User: A tyrosine on a helix sits amid the site this antibody Fv faces. The target is a bacterial NIF system FeS cluster assembly NifU C-terminal domain-containing protein.

Target: MNETEKQIVEILEKLRPYLQRDGGDVEYVKFEDGIVYVQMLGACVGCASMDSTLKDGIEQILLEEVPGVIGVENIEEYLA

Starting Fv: VH: EVTLKESGPALVKPTQTLTLTCTFSGFSDSNDSISLGWIRQPPGKALEWLANIDEDDEKSYNPSLKNRLTISKDTSKNQVVLTMTNMDPVDTATYYCARLVLFVMFVWGQGTMVTVSS VL: DIQMTQSPSSLSASVGDRVTITCLASEDIGNFLAWYQQKPGKAPKLLIYADSIQKSGVPSRFSGSGSGTDYTLTISSLQPEDFATYYCQQSKSSLSTFGGGTKVEIK

Predicted starting complex, target first:
């Protein structure tokens, strides 16, 4: 796991309580072509509020904090 | 990157209603996805939170000021508007808007000074 | 309403000193704590969020720690540009509250 990937995982781990407060959670899957892939978990699975949290919260933090990140994608979105 | 600019009157008379506008830019797609808050600071005093509006248009108000505050979004203009009724000289402060991420103020505007005097 | 009690209200320190600022929450706020720095005439700027994550561009001498109700901002070696007022903020609820501030002055 490269330095960028380590930084992504560390930030996501510390942000989990913010998602858990809203009844959800997040797992890191992979980082590929500037996109961070995650899997949303818990009671917030597949709901519009989780997609909004992913787009505005976690994505904005990773875009700002981690050089090379250009977006975040929820893998559950593809399976649903 | 998001930038924020507060605008409104520099001088307000007691009892008047203050209307402040936060104009945001640098947001790539949907303006209805932005979460913003208003914070004020009287000269030489601590920060005081006023109101939030989140990406789902859910609003929260400082309980001590709740009956005087209204926050709304105008997504067609990239603006969030704060209205505060019955202004008093003790409300003299610098008013800031801030972009919220998970209730944290990640980006602050420069602030606008509002003086309330007769 | 979650109250944040910040101490000290002011302190005087010399360049190179280790500075510690404390916030006490009226209830358990987990890691939902942020620290802001404000220089005179300027807007506040975020230093630390999620009690310990440094905002991008913040010098490594700034660190946050704590849990439950007790939180600390530490400046390991004070620099001239660090003379400012520092605020904590709980981010647990949408009814946000700030500490009263700590002014760090040149001794």
């Amino acid at each position: 796991m490269n330095e960028t990937e380590k930084q992504i995982v560390e930030i996501l781990e510390k942000l989990r309580p913010y998602l858990q407060r809203d009844g959800g959670d997040v797992e890191y899957v992979k980082f590929e072509d500037g996109i961070v892939y995650v899997q949303m978990l818990g009671a917030c699975v597949g709901c519009a509020s989780m997609d909004s949290t992913l787009k505005d919260g976690i994505e904005q933090i990773l875009l700002e904090e981690v050089p090379g990140v250009i977006g975040v994608e929820n893998i559950e979105e593809y399976l649903a | 990157e998001v930038t924020l600019k507060e605008s409104g009157p520099a001088l307000v008379k007691p009892t008047q209603t203050l209307t402040l506008t936060c104009t945001f830019s640098g947001f790539s797609d949907s303006n209805d996805s932005i979460s913003l808050g208003w914070i004020r600071q009287p000269p030489g005093k601590a920060l005081e939170w006023l109101a939030n509006i989140d990406e789902d248009d859910e609003k929260s108000y400082n309980p001590s000021l709740k009956n005087r505050l209204t926050i709304s979004k105008d997504t067609s203009k990239n603006q969030v508007v704060l209205t505060m009724t019955n202004m008093d000289p003790v409300d003299t402060a610098t008013y800031y808007c801030a972009r919220l991420v998970l209730f944290v103020m990640f980006v602050w505007g420069q602030g606008t000074m509002v003086t309330v005097s007769s | 309403d979650i109250q944040m009690t910040q101490s000290p209200s002011s302190l005087s320190a010399s360049v190179g000193d280790r500075v510690t600022i404390t916030c006490l929450a009226s209830e358990d706020i987990g890691n939902f704590l942020a620290w802001y720095q404000q220089k005179p005439g300027k807007a506040p700027k975020l230093l630390i969020y999620a009690d310990s994550i440094q905002k991008s561009g913040v010098p490594s001498r700034f660190s946050g720690s704590g849990s439950g109700t007790d939180y600390t901002l530490t400046i390991s070696s004070l620099q001239p540009e660090d003379f400012a007022t520092y605020y904590c903020q709980q981010s647990k609820s949408s009814l946000s509250t700030f500490g009263g501030g700590t002014k760090v002055e040149i001794k």

How do they meet?

Expert: Every structure and binding outcome here is computed, not measured. H: and L: mark the binder's heavy and light chains, target residues have no prefix, and numbering is sequential along each chain.

That tyrosine is Y18, surrounded by H:L102, L:F32, L:A50 and L:S91. CDR-H3 also covers G57, Q60 and I61, CDR-L2 reaches K14, E64 and E65, and the CDR-L3 backbone hydrogen-bonds to R21.

User: Does H:S33G+L:S56T make the binder–target association less stable?

Expert: No, predicted stability is about the same. In CDR-H1, H:S33 only grazes D56, and glycine has no lasting contact. In CDR-L2, L:T56 keeps the serine's packing and backbone hydrogen bond with E65 and adds another hydrogen bond, while framework residue L:Y49 also settles against E65. The pair brings no net benefit, so the starting design stays.

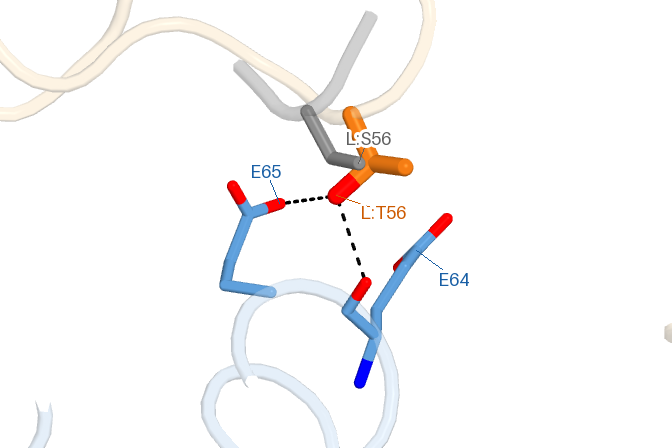
L:S56T beside target E64 and E65, with the old side chain gray, the new one orange and target residues blue. The close-ups each come from a single predicted structure, whose polar contacts are dashed; only those that persist from model to model count as bonds in the text.

User: Tell me if H:V101I+H:L102F compromises binding.

Expert: It doesn't; it is predicted to strengthen it. In CDR-H3, H:V101 lies against G57 and I61, and the longer isoleucine reaches Q60 too. H:L102 rests on Y18, whereas phenylalanine spans L15, Y18, G57 and I61. L:Y49 also gains contact with E65. Larger nonpolar side chains probably fill the space between these helical stretches better, though neither mutation can be credited alone. Both are carried forward.

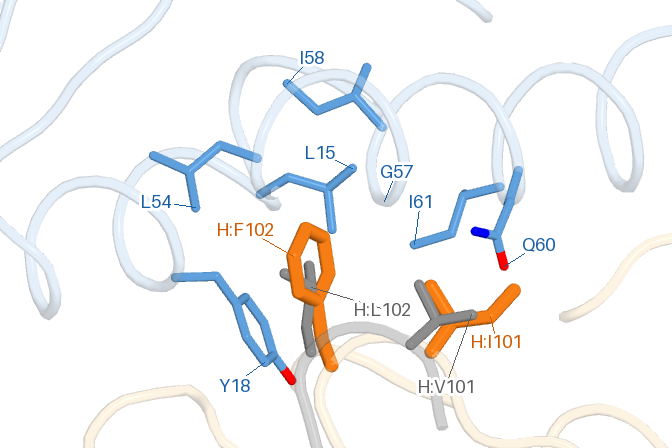
H:V101I+H:L102F with target L15, Y18, L54, G57, I58, Q60 and I61.

User: Weaker or stronger: the binder with L:F32E?

Expert: Much weaker, by prediction, than the best design so far. The L:F32 ring in CDR-L1 lies against P17, Y18 and R21. Glutamate still touches Y18 and R21 but leaves P17, and neighbouring L:N31 loses both its P17 contact and its hydrogen bond to the K14 backbone. A carboxylate seems a poor substitute for a broad ring over proline and tyrosine. The phenylalanine stays.

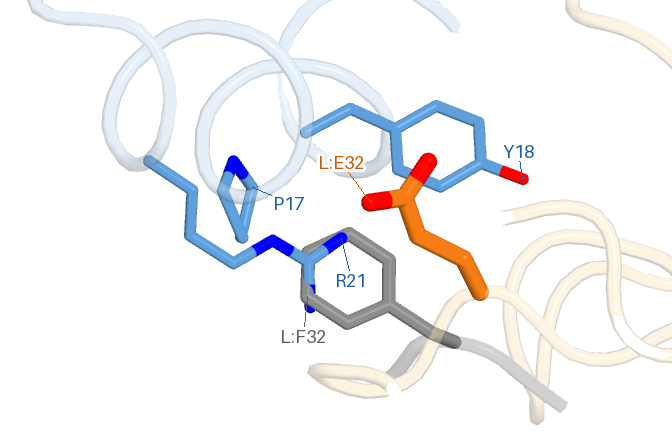
L:F32E with target P17, Y18 and R21.

User: Should H:F102Y be considered a gain-of-binding variant?

Expert: No, the predicted effect is neutral. Tyrosine keeps the ring's contacts with L15, Y18, G57 and I61 and adds a hydrogen bond to the I58 backbone. However, H:I101 loses Q60, and H:E55 ends up near the similarly charged D56. These changes, or the cost of burying a hydroxyl, may cancel the new bond. H:F102 is retained.

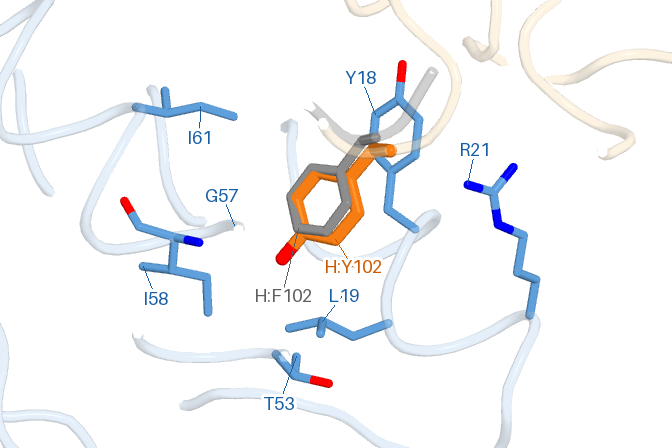
H:F102Y with target Y18, L19, R21, T53, G57, I58 and I61.

User: Does L:I53L make the association less stable?

Expert: No, the modelled association becomes more stable. In CDR-L2, L:I53 sits against I11 and K14; leucine keeps both and extends to E10. Nearby, L:D51 gains a salt bridge with K14. The two side chains are the same size, so shape is the likely cause: branching farther from the backbone may suit this helix face and let the charges pair. L:I53L joins the best design so far.

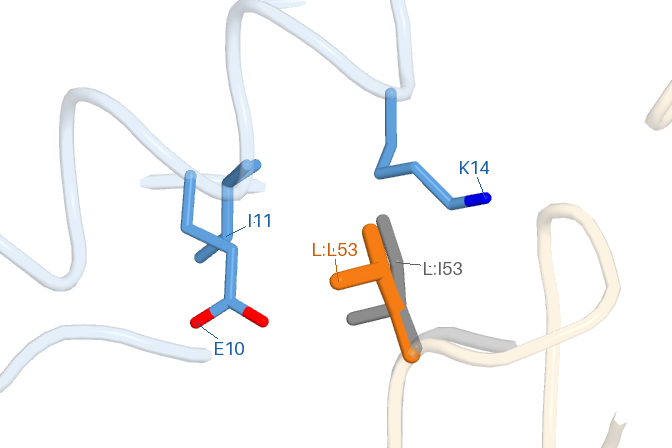
L:I53L with target E10, I11 and K14.

User: Tell me if L:F32E compromises binding on this background.

Expert: Yes, predicted binding is compromised. Where the ring packs against P17, Y18 and R21, glutamate packs only against Y18, although this time it forms a salt bridge with R21. Both the L:N31 hydrogen bond to the K14 backbone and the L:D51 salt bridge with K14 disappear. Pairing with the arginine apparently cannot repay the loss of the ring and those polar contacts, so the mutation is dropped.

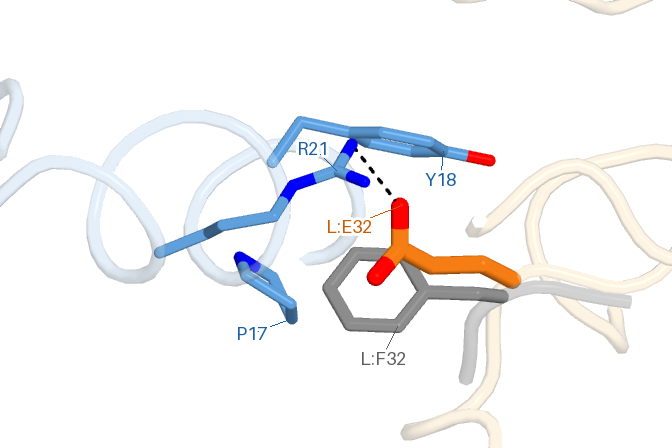
L:F32E beside target P17, Y18 and R21.

User: Weaker or stronger: the binder with H:V104I?

Expert: Stronger, in the prediction. H:V104 in CDR-H3 only brushes Y18, while isoleucine, one carbon larger, rests against it. L:N31 also gains a backbone hydrogen bond to Y18. The extra reach plausibly closes a small gap beside the tyrosine ring, and H:V104I is carried forward.

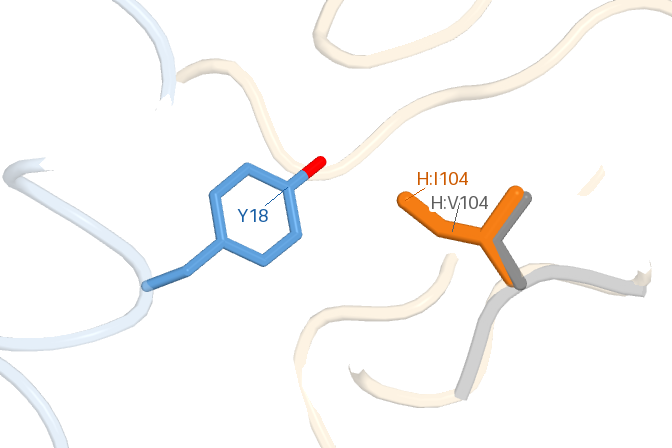
H:V104I with target Y18.

User: Should H:S30P be considered a gain-of-binding variant?

Expert: No, computed binding is essentially unchanged. Neither serine nor proline at this CDR-H1 position makes a persistent contact with the target. Proline restricts the backbone, but any such effect seems not to reach the interface. The serine stays.

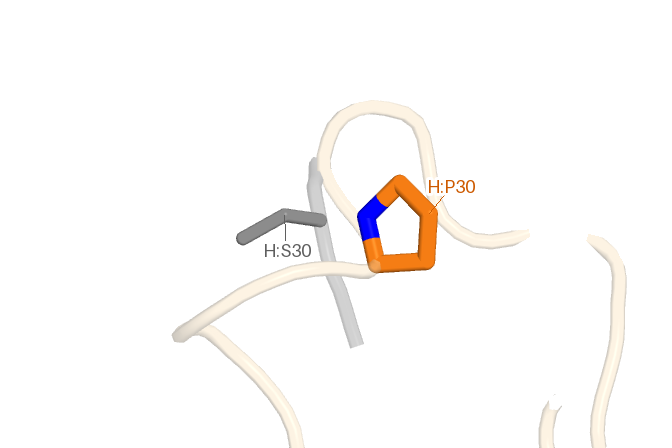
H:S30P, with no target residue near enough to be drawn.

User: Does L:D51V+L:L53R make the association less stable?

Expert: Yes, it is predicted to be far less stable. L:V51 gives up the aspartate's salt bridge with K14 and finds no steady partner. L:R53 forms a salt bridge with E10 and still touches I11, but lacks leucine's packing against E10 and K14. The losses spread: L:Y49 comes away from I61 and E65, and L:A50 from Y18. This suggests that CDR-L2 as a whole sits less well, though the two mutations' effects cannot be separated. Neither is kept.

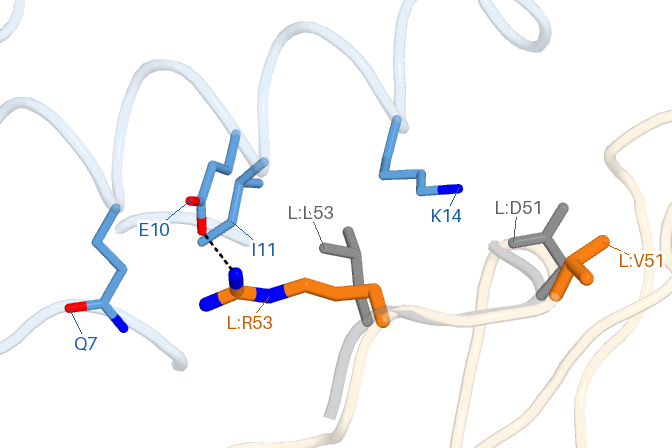
L:D51V+L:L53R with target Q7, E10, I11 and K14.

User: Tell me if H:S33N compromises binding.

Expert: No, binding is expected to stay intact. In the best design so far, H:S33 just skims Q60, and asparagine skims D56 instead. This CDR-H1 position appears too peripheral for an exchange of small polar side chains to matter, and it remains serine.

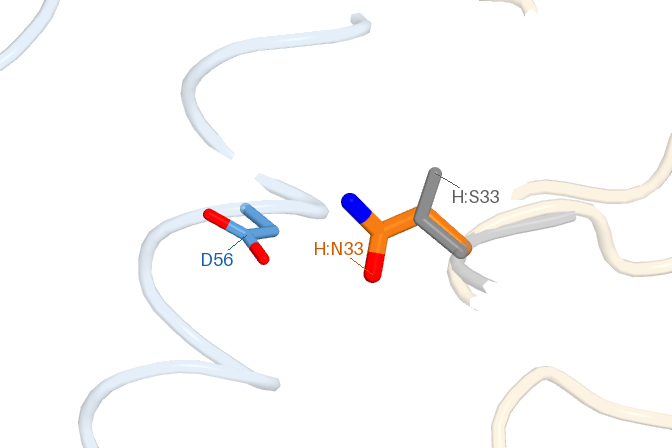
H:S33N with target D56.

User: Weaker or stronger: the binder with H:I104M?

Expert: Neither, as modelled. Methionine lies against Y18 just as isoleucine does. Together with the valine result, this suggests that the position needs enough nonpolar reach to meet the ring, whether branched or not. H:I104 stays.

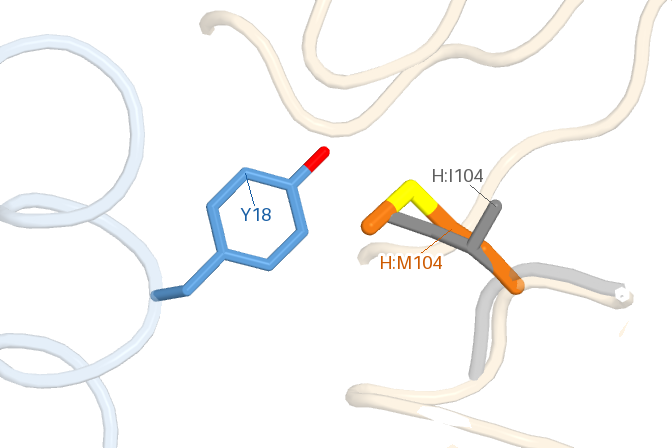
H:I104M with target Y18.

User: Should H:F103T+H:F106Y be considered a gain-of-binding variant?

Expert: No, it is predicted to be neutral. In CDR-H3, H:F103 leans on R21, and threonine replaces that packing with a hydrogen bond. H:Y106 keeps the phenylalanine's I61 contact, adds E64 and hydrogen-bonds to E65, while H:F102 picks up I58. In exchange, E65 loses its packing with L:K55 and a hydrogen bond with L:S56, and R21 loses its bond to the L:K92 backbone. The new hydroxyls may simply take over partners that the light chain already serves. Both phenylalanines remain.

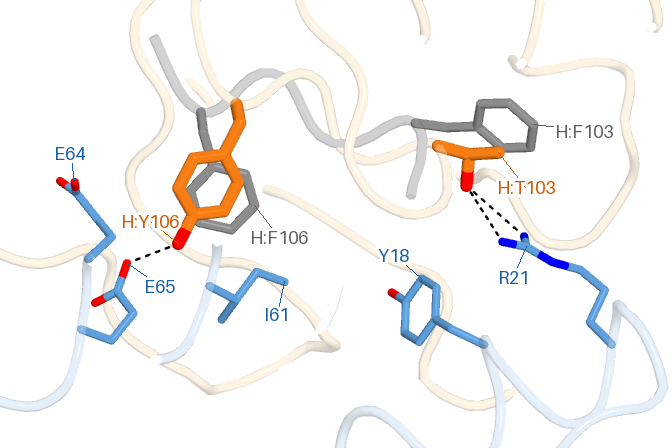
H:F103T+H:F106Y with target Y18, R21, I61, E64 and E65.

User: Does L:S93Y make the association less stable?

Expert: No, computed stability is about the same. L:S93 in CDR-L3 has only a glancing contact with R21, and tyrosine makes no consistent contact, so its ring probably lies outside the interface. H:F102 gains contact with I58, without evident benefit. The mutation is not adopted.

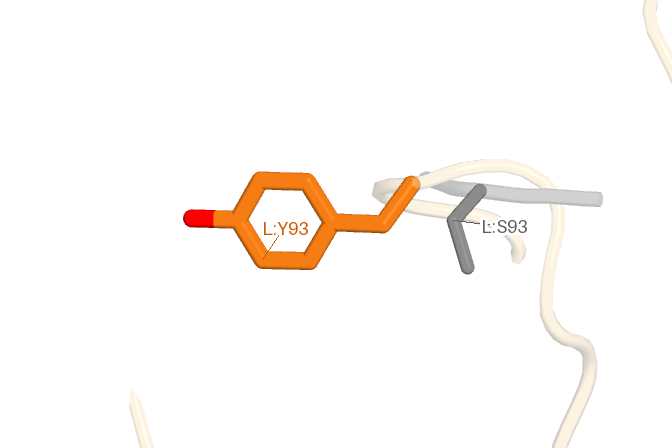
L:S93Y, with no target residue close enough to be drawn.

User: Tell me if H:R99H compromises binding.

Expert: No, predicted binding is intact. H:R99 in CDR-H3 hydrogen-bonds to Q60 and forms a salt bridge with E64; histidine keeps only the hydrogen bond. That salt bridge seems to add little, perhaps because L:K55 also pairs with E64. The best design so far keeps its arginine.

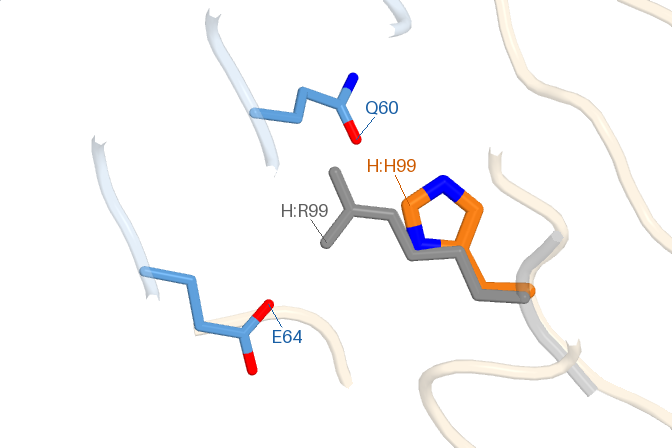
H:R99H with target Q60 and E64.

User: Weaker or stronger: the binder with H:I101L?

Expert: Neither, according to the prediction. H:I101 covers G57, Q60 and I61, and leucine lets go of G57 while holding the other two. Either shape appears to cover this helix adequately, so isoleucine stays.

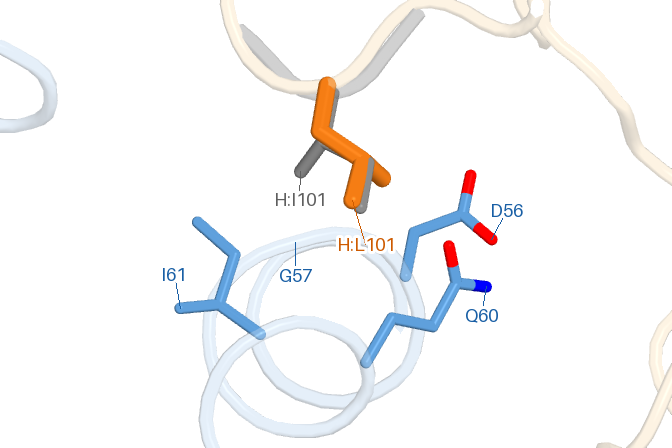
H:I101L with target D56, G57, Q60 and I61.

User: Which design is best overall?

Expert: The one carrying H:V101I+H:L102F+H:V104I+L:I53L. It is predicted to bind far better than the start, and its interface is modelled with confidence.

Final Fv: VH: EVTLKESGPALVKPTQTLTLTCTFSGFSDSNDSISLGWIRQPPGKALEWLANIDEDDEKSYNPSLKNRLTISKDTSKNQVVLTMTNMDPVDTATYYCARLIFFIMFVWGQGTMVTVSS VL: DIQMTQSPSSLSASVGDRVTITCLASEDIGNFLAWYQQKPGKAPKLLIYADSLQKSGVPSRFSGSGSGTDYTLTISSLQPEDFATYYCQQSKSSLSTFGGGTKVEIK

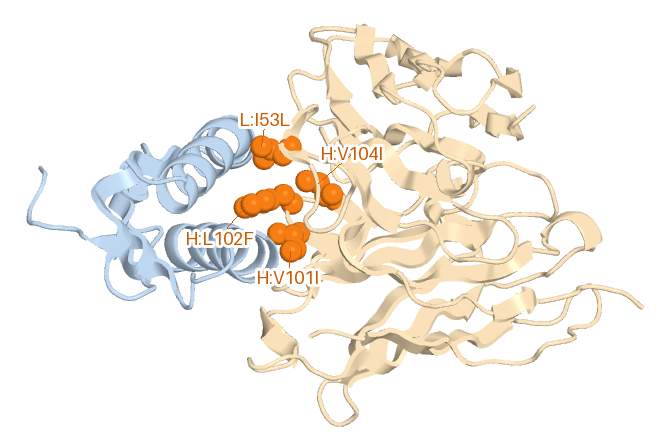
The whole final complex, with the target pale blue, the binder pale orange and the side chains that differ from the start as orange spheres.

User: What does this target want from a binder?

Expert: The predictions favor close nonpolar coverage of Y18 and I61. In CDR-H3, that means an aromatic ring at H:102 spanning both, isoleucine or leucine at H:101 against Q60 and I61, and isoleucine or methionine at H:104 reaching Y18. In the light chain, they favor phenylalanine at L:32 over P17, Y18 and R21, and leucine at L:53 against E10, I11 and K14, with L:D51 and L:N31 supplying polar contacts to K14.

Around this core, the CDR-L3 backbone holds R21 and L:K55 pairs with E64 and E65. Designs that add hydroxyl hydrogen bonds bring no predicted gain, nor do the mutations tried at H:30, H:33, H:99 and L:93. The changes to avoid are glutamate at L:32 and the combination L:D51V+L:L53R: in these models, a new salt bridge does not make up for lost packing and lost contacts with K14.